# Variants of a nanobody against an archaeal nucleotidyltransferase domain protein

The target, an archaeal polymerase beta nucleotidyltransferase domain-containing protein: MNKEKIEQDLEFLKSDEKVLSILVFGSTVKGNTNEKSDIDICIVAPEKKPWKVLKKIYSNVNTEKKNYDVHTFEELSLRLKHRVMENHTPIWIRNKRKLEEYFYKYRKLWQDQAKARGVA

The starting binder, a nanobody: EVQLVESGGGLVQPGGSLRLSCAASGFTFSSNRMHWVRQAPGKGLEWIGRIRTDGSASYAPSLKSLVTISRDNSKNTLYLQMNSLRAEDTATYYCVRPSYDENGKVIFHWGQGTTVTVSS

Predicted complex (target, then binder):
Amino acid sequence: MNKEKIEQDLEFLKSDEKVLSILVFGSTVKGNTNEKSDIDICIVAPEKKPWKVLKKIYSNVNTEKKNYDVHTFEELSLRLKHRVMENHTPIWIRNKRKLEEYFYKYRKLWQDQAKARGVA
Amino acid sequence: EVQLVESGGGLVQPGGSLRLSCAASGFTFSSNRMHWVRQAPGKGLEWIGRIRTDGSASYAPSLKSLVTISRDNSKNTLYLQMNSLRAEDTATYYCVRPSYDENGKVIFHWGQGTTVTVSS
């Protein structure tokens, strides 16, 4: 995985103040990829609709040729959100404090659901 | 020539279910990510979800418990299963394929849409 190339390809997202971060997750982080494996990219943009983020990326990057599989954090299940928060490679972060404040909400939600169901 | 043809729409009662299909031709379906998007009367486009080439899917958070996207690569067909339908699910439903021309410019291929009306 070439983090500098991914950051360069997605640099246009840095000008959008609503984009908090660009992360890589999944099998690429674990180093277990084959030649045709997609690079799973997660865009954290809480105040943008997922299609607007995806459309902007598709308009600026040939994701098919780059083997980028782009996700928005907001579209992910809570389970996958938790996995991304706990195991990712950061490509770019606008503001680390703001990102962690946003993630804290979902970490709390994950913990509350596990506690409420596990003790009941 | 790329063609996407949706079908399966119609009138359904609240609480009902529908399965929409999108027949694809003119490209290698199994190598392409696909999206479902809908547009309610008088409203903007709403992203429903997408499915990756490996069959894994991601959904808009508001629709996650109500929809399932699947694909059958042997039939070049994309599916959207919708359950527990409500009046607010009344919309025209589209399958969408982003792709790139030889200059790297994005092209969005849309089907003509299939209309779902949820009415009691």

The target site includes a helix bearing Trp51, Leu54, Lys55 and Tyr58, the mostly polar stretch from Val61 to Lys65, and the acidic residues Asp38, Asp69 and Glu75. Numbering runs sequentially along each chain and follows no antibody scheme.

All structures and binding outcomes here come from computation, and none has been measured. Each variant makes one edit to the reference, the best binder so far.

## Arg50Phe

Problem: What happens when an aromatic ring replaces this CDR2 arginine?

Solution: Arg50Phe lowers predicted affinity. Arginine forms salt bridges with target Asp69 and Glu75 and hydrogen-bonds to the Val70 backbone. The variant cannot be placed reliably, probably because phenylalanine offers neither charge nor a hydrogen-bond donor.

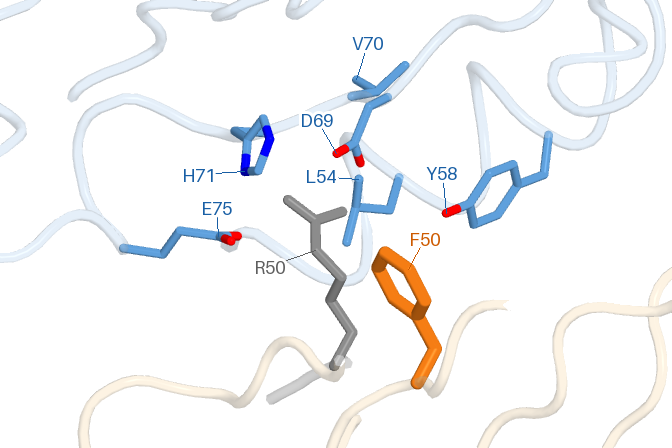
Arg50Phe, with the old side chain gray, the new one orange and target residues, including Asp69, Val70 and Glu75, blue. Dashes in these pictures mark polar contacts in a single prediction; the discussion ignores those that don't recur across predictions.

## Tyr100Glu

Problem: How does an acid fare at position 100 in CDR3?

Solution: The modelled interaction gets much weaker with Tyr100Glu. Tyrosine rests against target Tyr58, Val61 and Asn62 and hydrogen-bonds to the backbone of Tyr58 and Val61. Glutamate lacks both ring and donor, and no dependable binding geometry emerges.

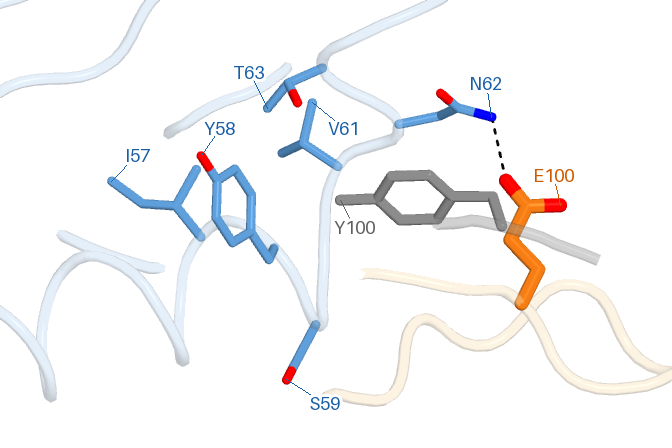
Tyr100Glu beside target Tyr58, Val61 and Asn62.

## Tyr100Lys

Problem: What about a positive charge there?

Solution: Tyr100Lys also gives far lower predicted affinity, with no convincing bound arrangement. Lysine can donate hydrogen bonds, but its flexible chain presumably cannot reproduce the ring's packing.

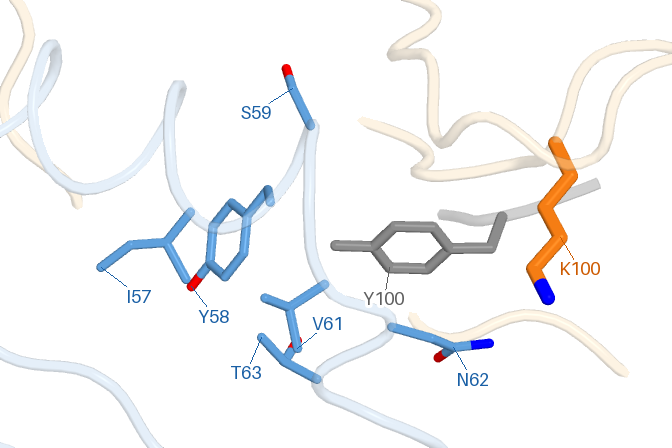
Tyr100Lys near target Tyr58, Val61 and Asn62.

## Arg33Tyr

Problem: What follows from exchanging this CDR1 arginine for tyrosine?

Solution: Arg33Tyr leaves predicted affinity about the same and is not kept. Arginine makes salt bridges to target Asp38 and Asp69 and a hydrogen bond to the Tyr68 backbone. Tyrosine hydrogen-bonds to Asp38 and still lies against Asp69, which may compensate for the lost charge.

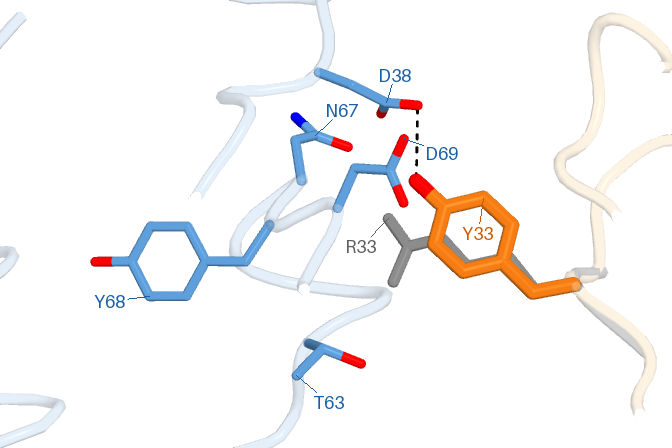
Arg33Tyr with target Asp38, Tyr68 and Asp69.

## Ser31Gly

Problem: Does removing this small CDR1 side chain matter?

Solution: The modelled interaction is essentially unchanged by Ser31Gly, so serine stays. Neither residue makes lasting contact with the target.

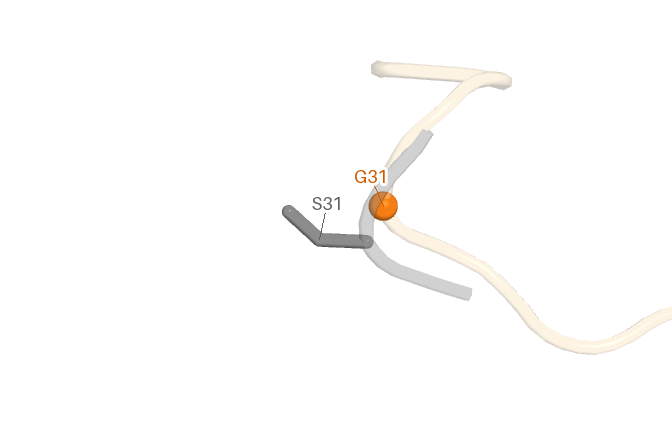
Ser31Gly, with no target residue close enough to draw.

## Tyr100Trp

Problem: How does a larger aromatic ring fare at position 100?

Solution: Predicted affinity is higher with Tyr100Trp, which becomes the reference. Tryptophan keeps the hydrogen bonds to the backbone of target Tyr58 and Val61 and the packing against Tyr58 and Asn62, while trading packing against Val61 for Glu64. Its broader ring may cover this surface better, with the indole NH serving as donor.

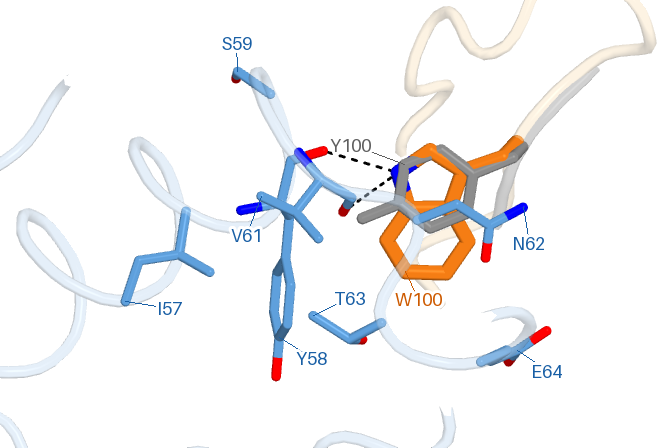
Tyr100Trp among target Tyr58, Val61, Asn62 and Glu64.

## Trp100His

Problem: Can a smaller nitrogen-bearing ring do the same job?

Solution: Trp100His makes the modelled interaction much weaker and leaves the binder's placement uncertain. Histidine may be too short to reach the target backbone while also lying against Tyr58, Asn62 and Glu64.

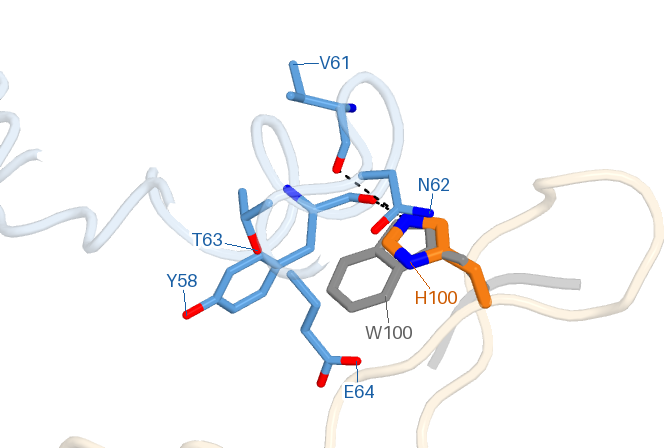
Trp100His beside target Tyr58, Asn62 and Glu64.

## Ser58Thr

Problem: What does an extra methyl group do at this CDR2 position?

Solution: Predicted affinity holds about level with Ser58Thr, and the reference stands. Threonine still touches target Glu75 but loses serine's hydrogen bond to it. Binder Arg52 gains a salt bridge with target Asp40, possibly offsetting the loss.

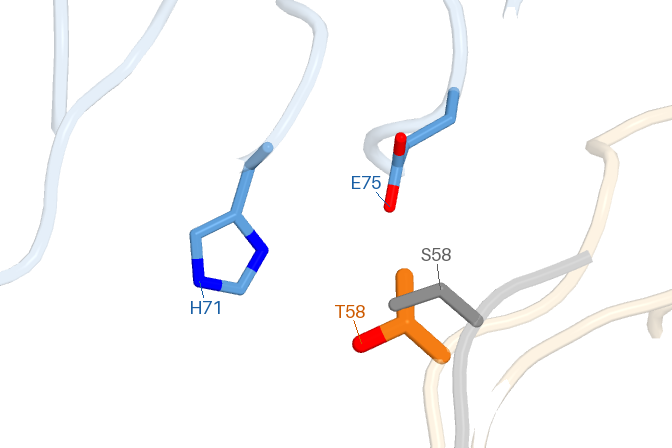
Ser58Thr with target His71 and Glu75.

## His35Ile

Problem: How does an aliphatic side chain compare with this CDR1 histidine?

Solution: His35Ile sharply lowers predicted affinity. Histidine sits against target Trp51 and Tyr58 and hydrogen-bonds to the latter. The variant yields no trustworthy complex, which suggests that hydrophobic bulk cannot replace a flat, polar ring here.

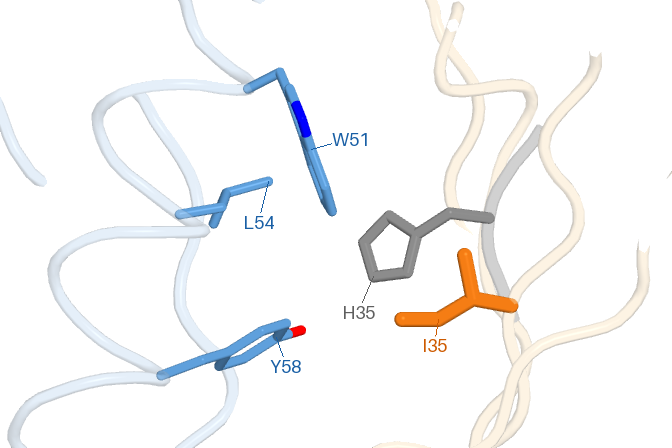
His35Ile near target Trp51, Leu54 and Tyr58.

## Phe108Gln

Problem: What if an amide replaces this CDR3 phenylalanine?

Solution: With Phe108Gln, the modelled interaction gets far weaker. Phenylalanine nestles against target Trp51, Lys55 and Tyr58. Glutamine's contacts cannot be assigned, but a polar group probably suits those rings and the lysine's hydrocarbon stem poorly.

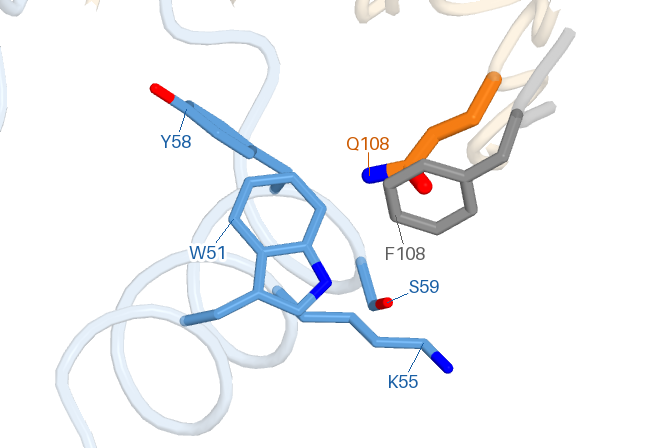
Phe108Gln beside target Trp51, Lys55 and Tyr58.

## Val106Ala

Problem: What is the effect of trimming this CDR3 valine?

Solution: Val106Ala makes no appreciable difference to predicted affinity, and valine is retained. Alanine keeps the contact with target Ser59 and gives up that with Tyr58, so this piece of packing appears dispensable.

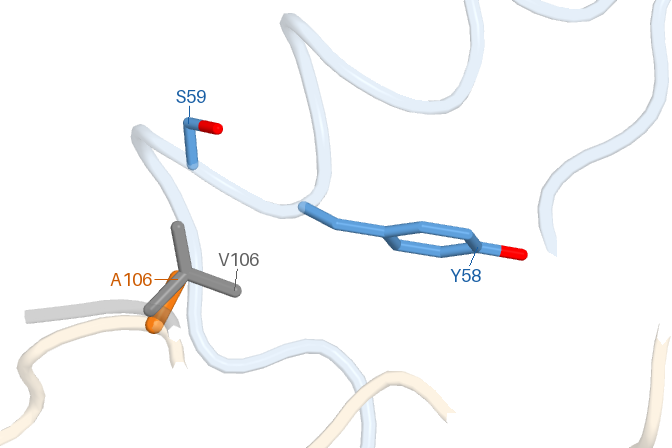
Val106Ala with target Tyr58 and Ser59.

## Trp100Gln

Problem: Can an amide stand in for the CDR3 indole?

Solution: Predicted affinity is far lower for Trp100Gln, whose bound position is unclear. Glutamine has an NH donor for the target backbone but no ring to spread over Tyr58, Asn62 and Glu64, so a donor alone seems insufficient.

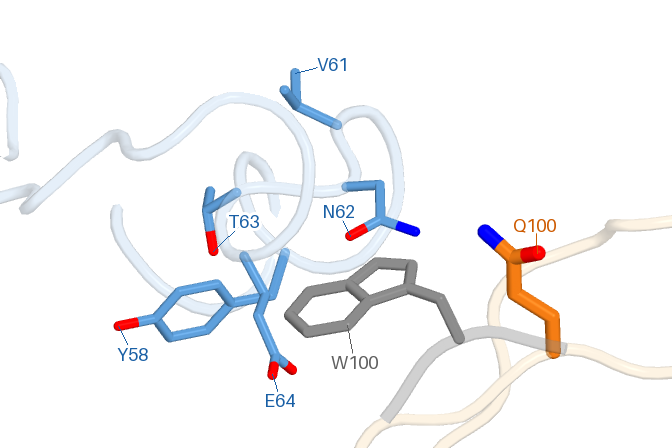
Trp100Gln near target Tyr58, Asn62 and Glu64.

## Trp100Ala

Problem: What happens with only a methyl group at position 100?

Solution: Trp100Ala greatly weakens the modelled interaction, and no reliable complex results. Alanine is nonpolar, but it lacks tryptophan's donor and most of its surface, a likely cause of the drop.

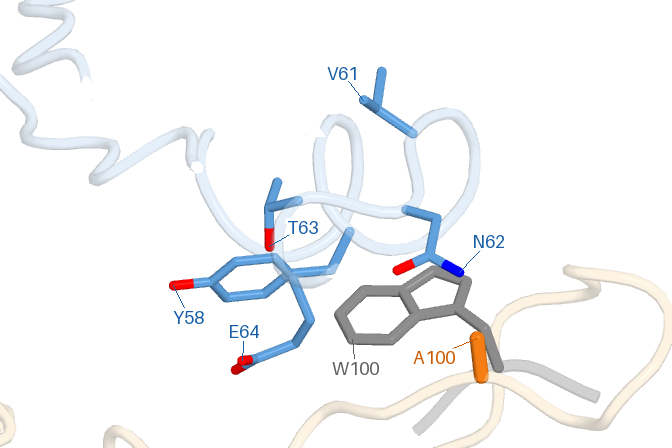
Trp100Ala with target Tyr58, Val61 and Asn62.

## Trp100Ser

Problem: Does a small hydroxyl side chain behave differently?

Solution: Trp100Ser likewise gives much lower predicted affinity and an unsettled binding geometry. Serine has a hydroxyl, as tyrosine does, but probably holds it too far from the backbone of target Tyr58 and Val61.

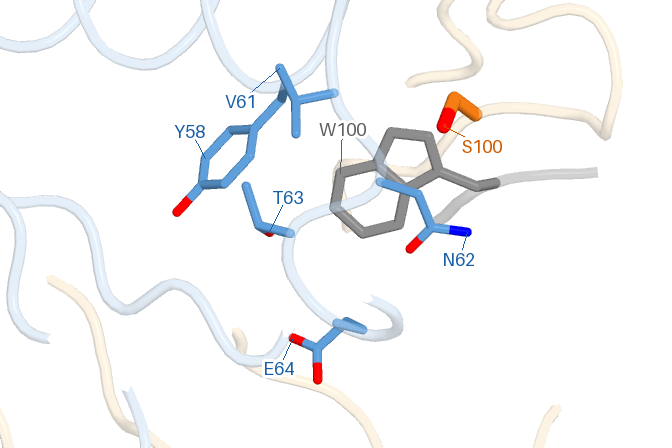
Trp100Ser beside target Tyr58, Val61 and Asn62.

## Phe108Asp

Problem: How does a negative charge fare at CDR3 position 108?

Solution: The modelled interaction is much weaker after Phe108Asp. The binder's placement is doubtful, but a carboxylate would plausibly lose the packing against target Trp51 and Tyr58 and be costly to shield from water. Nearby target Lys55 does not appear to compensate.

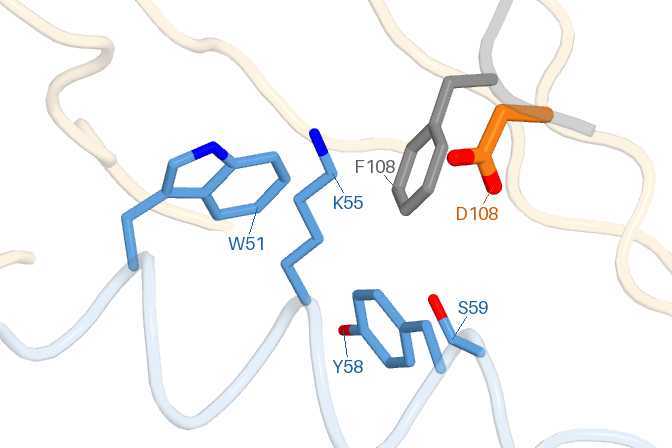
Phe108Asp among target Trp51, Lys55 and Tyr58.

## Gly104Asp

Problem: How does a negative charge fare at CDR3 position 104?

Solution: Gly104Asp strengthens the modelled interaction and joins Trp100 in the reference. Glycine has no persistent contact, whereas aspartate touches and hydrogen-bonds to target Asn62 and forms a salt bridge with Lys65. The gain probably comes from giving an idle position complementary polar partners.

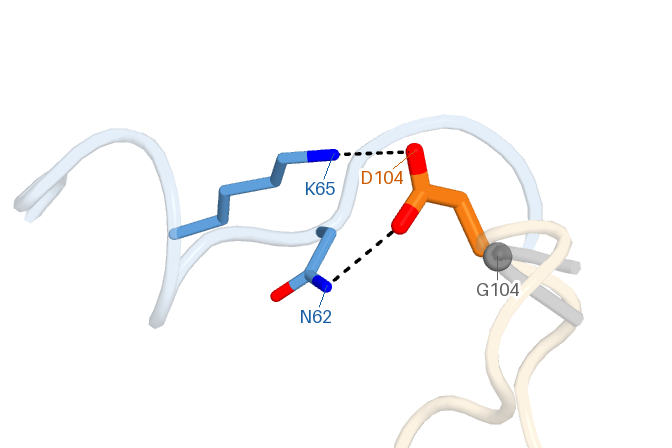
Gly104Asp with target Asn62 and Lys65.

## Asn32Lys

Problem: What does a longer, positive side chain do at this CDR1 position?

Solution: Asn32Lys raises predicted affinity and is carried into the reference. Asparagine only grazes target Glu64, while lysine lies against it and forms a salt bridge. Binder Arg97 also gains a salt bridge to Glu64, so both pairings may contribute.

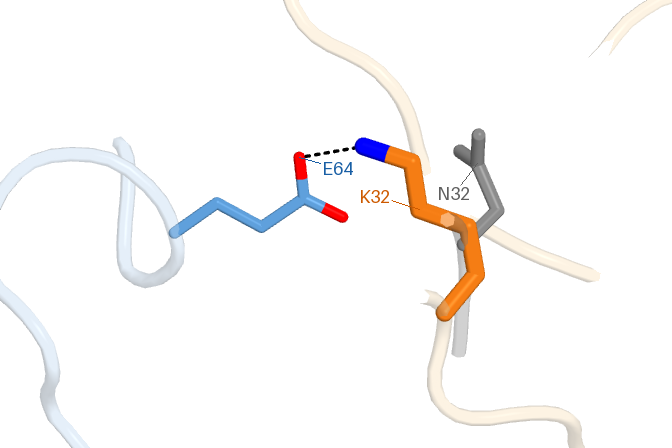
Asn32Lys beside target Glu64.

## Phe108Ser

Problem: What does a small polar residue at position 108 do to this reference?

Solution: Predicted affinity is lower with Phe108Ser. Serine keeps none of the ring's contacts with target Trp51, Lys55 and Tyr58, presumably leaving that patch less covered. The salt bridge from binder Arg97 to target Glu64 also disappears.

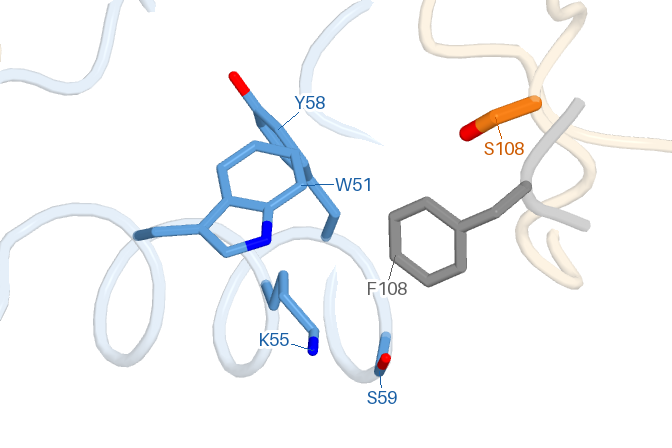
Phe108Ser near target Trp51, Lys55 and Tyr58.

## Trp100Tyr

Problem: With Lys32 and Asp104 in the binder, how does the original tyrosine compare?

Solution: Trp100Tyr weakens the modelled interaction, so tryptophan stays. Tyrosine keeps the backbone hydrogen bonds and touches target Tyr58, Val61, Asn62 and Glu64, so its own contacts do not explain the decline. The cause may be indirect, since target Glu64 loses its packing with binder Lys32 and its salt bridge with binder Arg97.

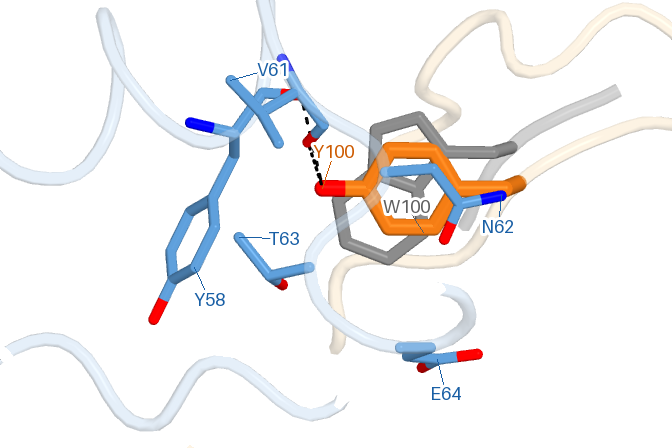
Trp100Tyr among target Tyr58, Val61, Asn62 and Glu64.

## Asn32Lys, Tyr100Trp and Gly104Asp together

The best design of the series carries these three edits: EVQLVESGGGLVQPGGSLRLSCAASGFTFSSKRMHWVRQAPGKGLEWIGRIRTDGSASYAPSLKSLVTISRDNSKNTLYLQMNSLRAEDTATYYCVRPSWDENDKVIFHWGQGTTVTVSS

Its predicted affinity is far higher than that of the starting binder, although confidence in the modelled interface is only moderate.

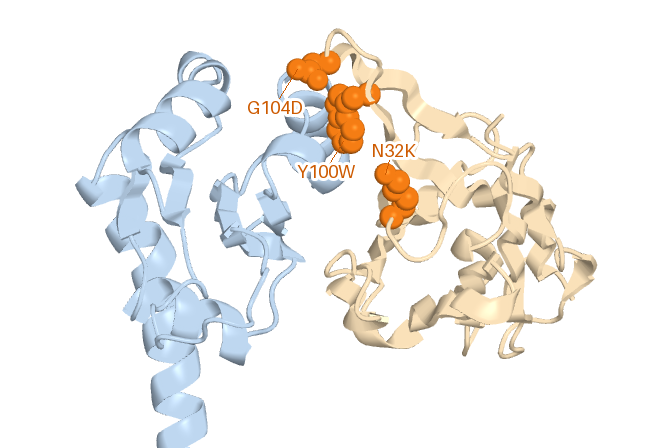
The whole final complex, with the target pale blue, the binder pale orange and binder Lys32, Trp100 and Asp104 as orange spheres.

## What this target wants from a binder

The predictions favor a set of rings around target Trp51 and Tyr58. At binder position 100 they favor a large aromatic side chain that can donate a hydrogen bond to the target backbone, with tryptophan ahead of tyrosine. Binder Phe108 supplies nonpolar packing, and His35 combines packing with a hydrogen bond. Framework Trp47 also lies against target Trp51, though no variant tests it.

Around these rings, the predictions favor complementary charges: binder Lys32 for target Glu64, binder Asp104 for target Lys65, and binder Arg50 for target Glu75. Binder positions 31, 33, 58 and 106 each tolerate the one alternative tried, so a modelled salt bridge or hydrogen bond is not always essential.

The edits to avoid, by these predictions, are small or non-aromatic residues at position 100, including histidine despite its ring, polar residues at 108, isoleucine at 35 and phenylalanine at 50. A charge is favored where it adds a pairing and leaves the aromatic packing intact.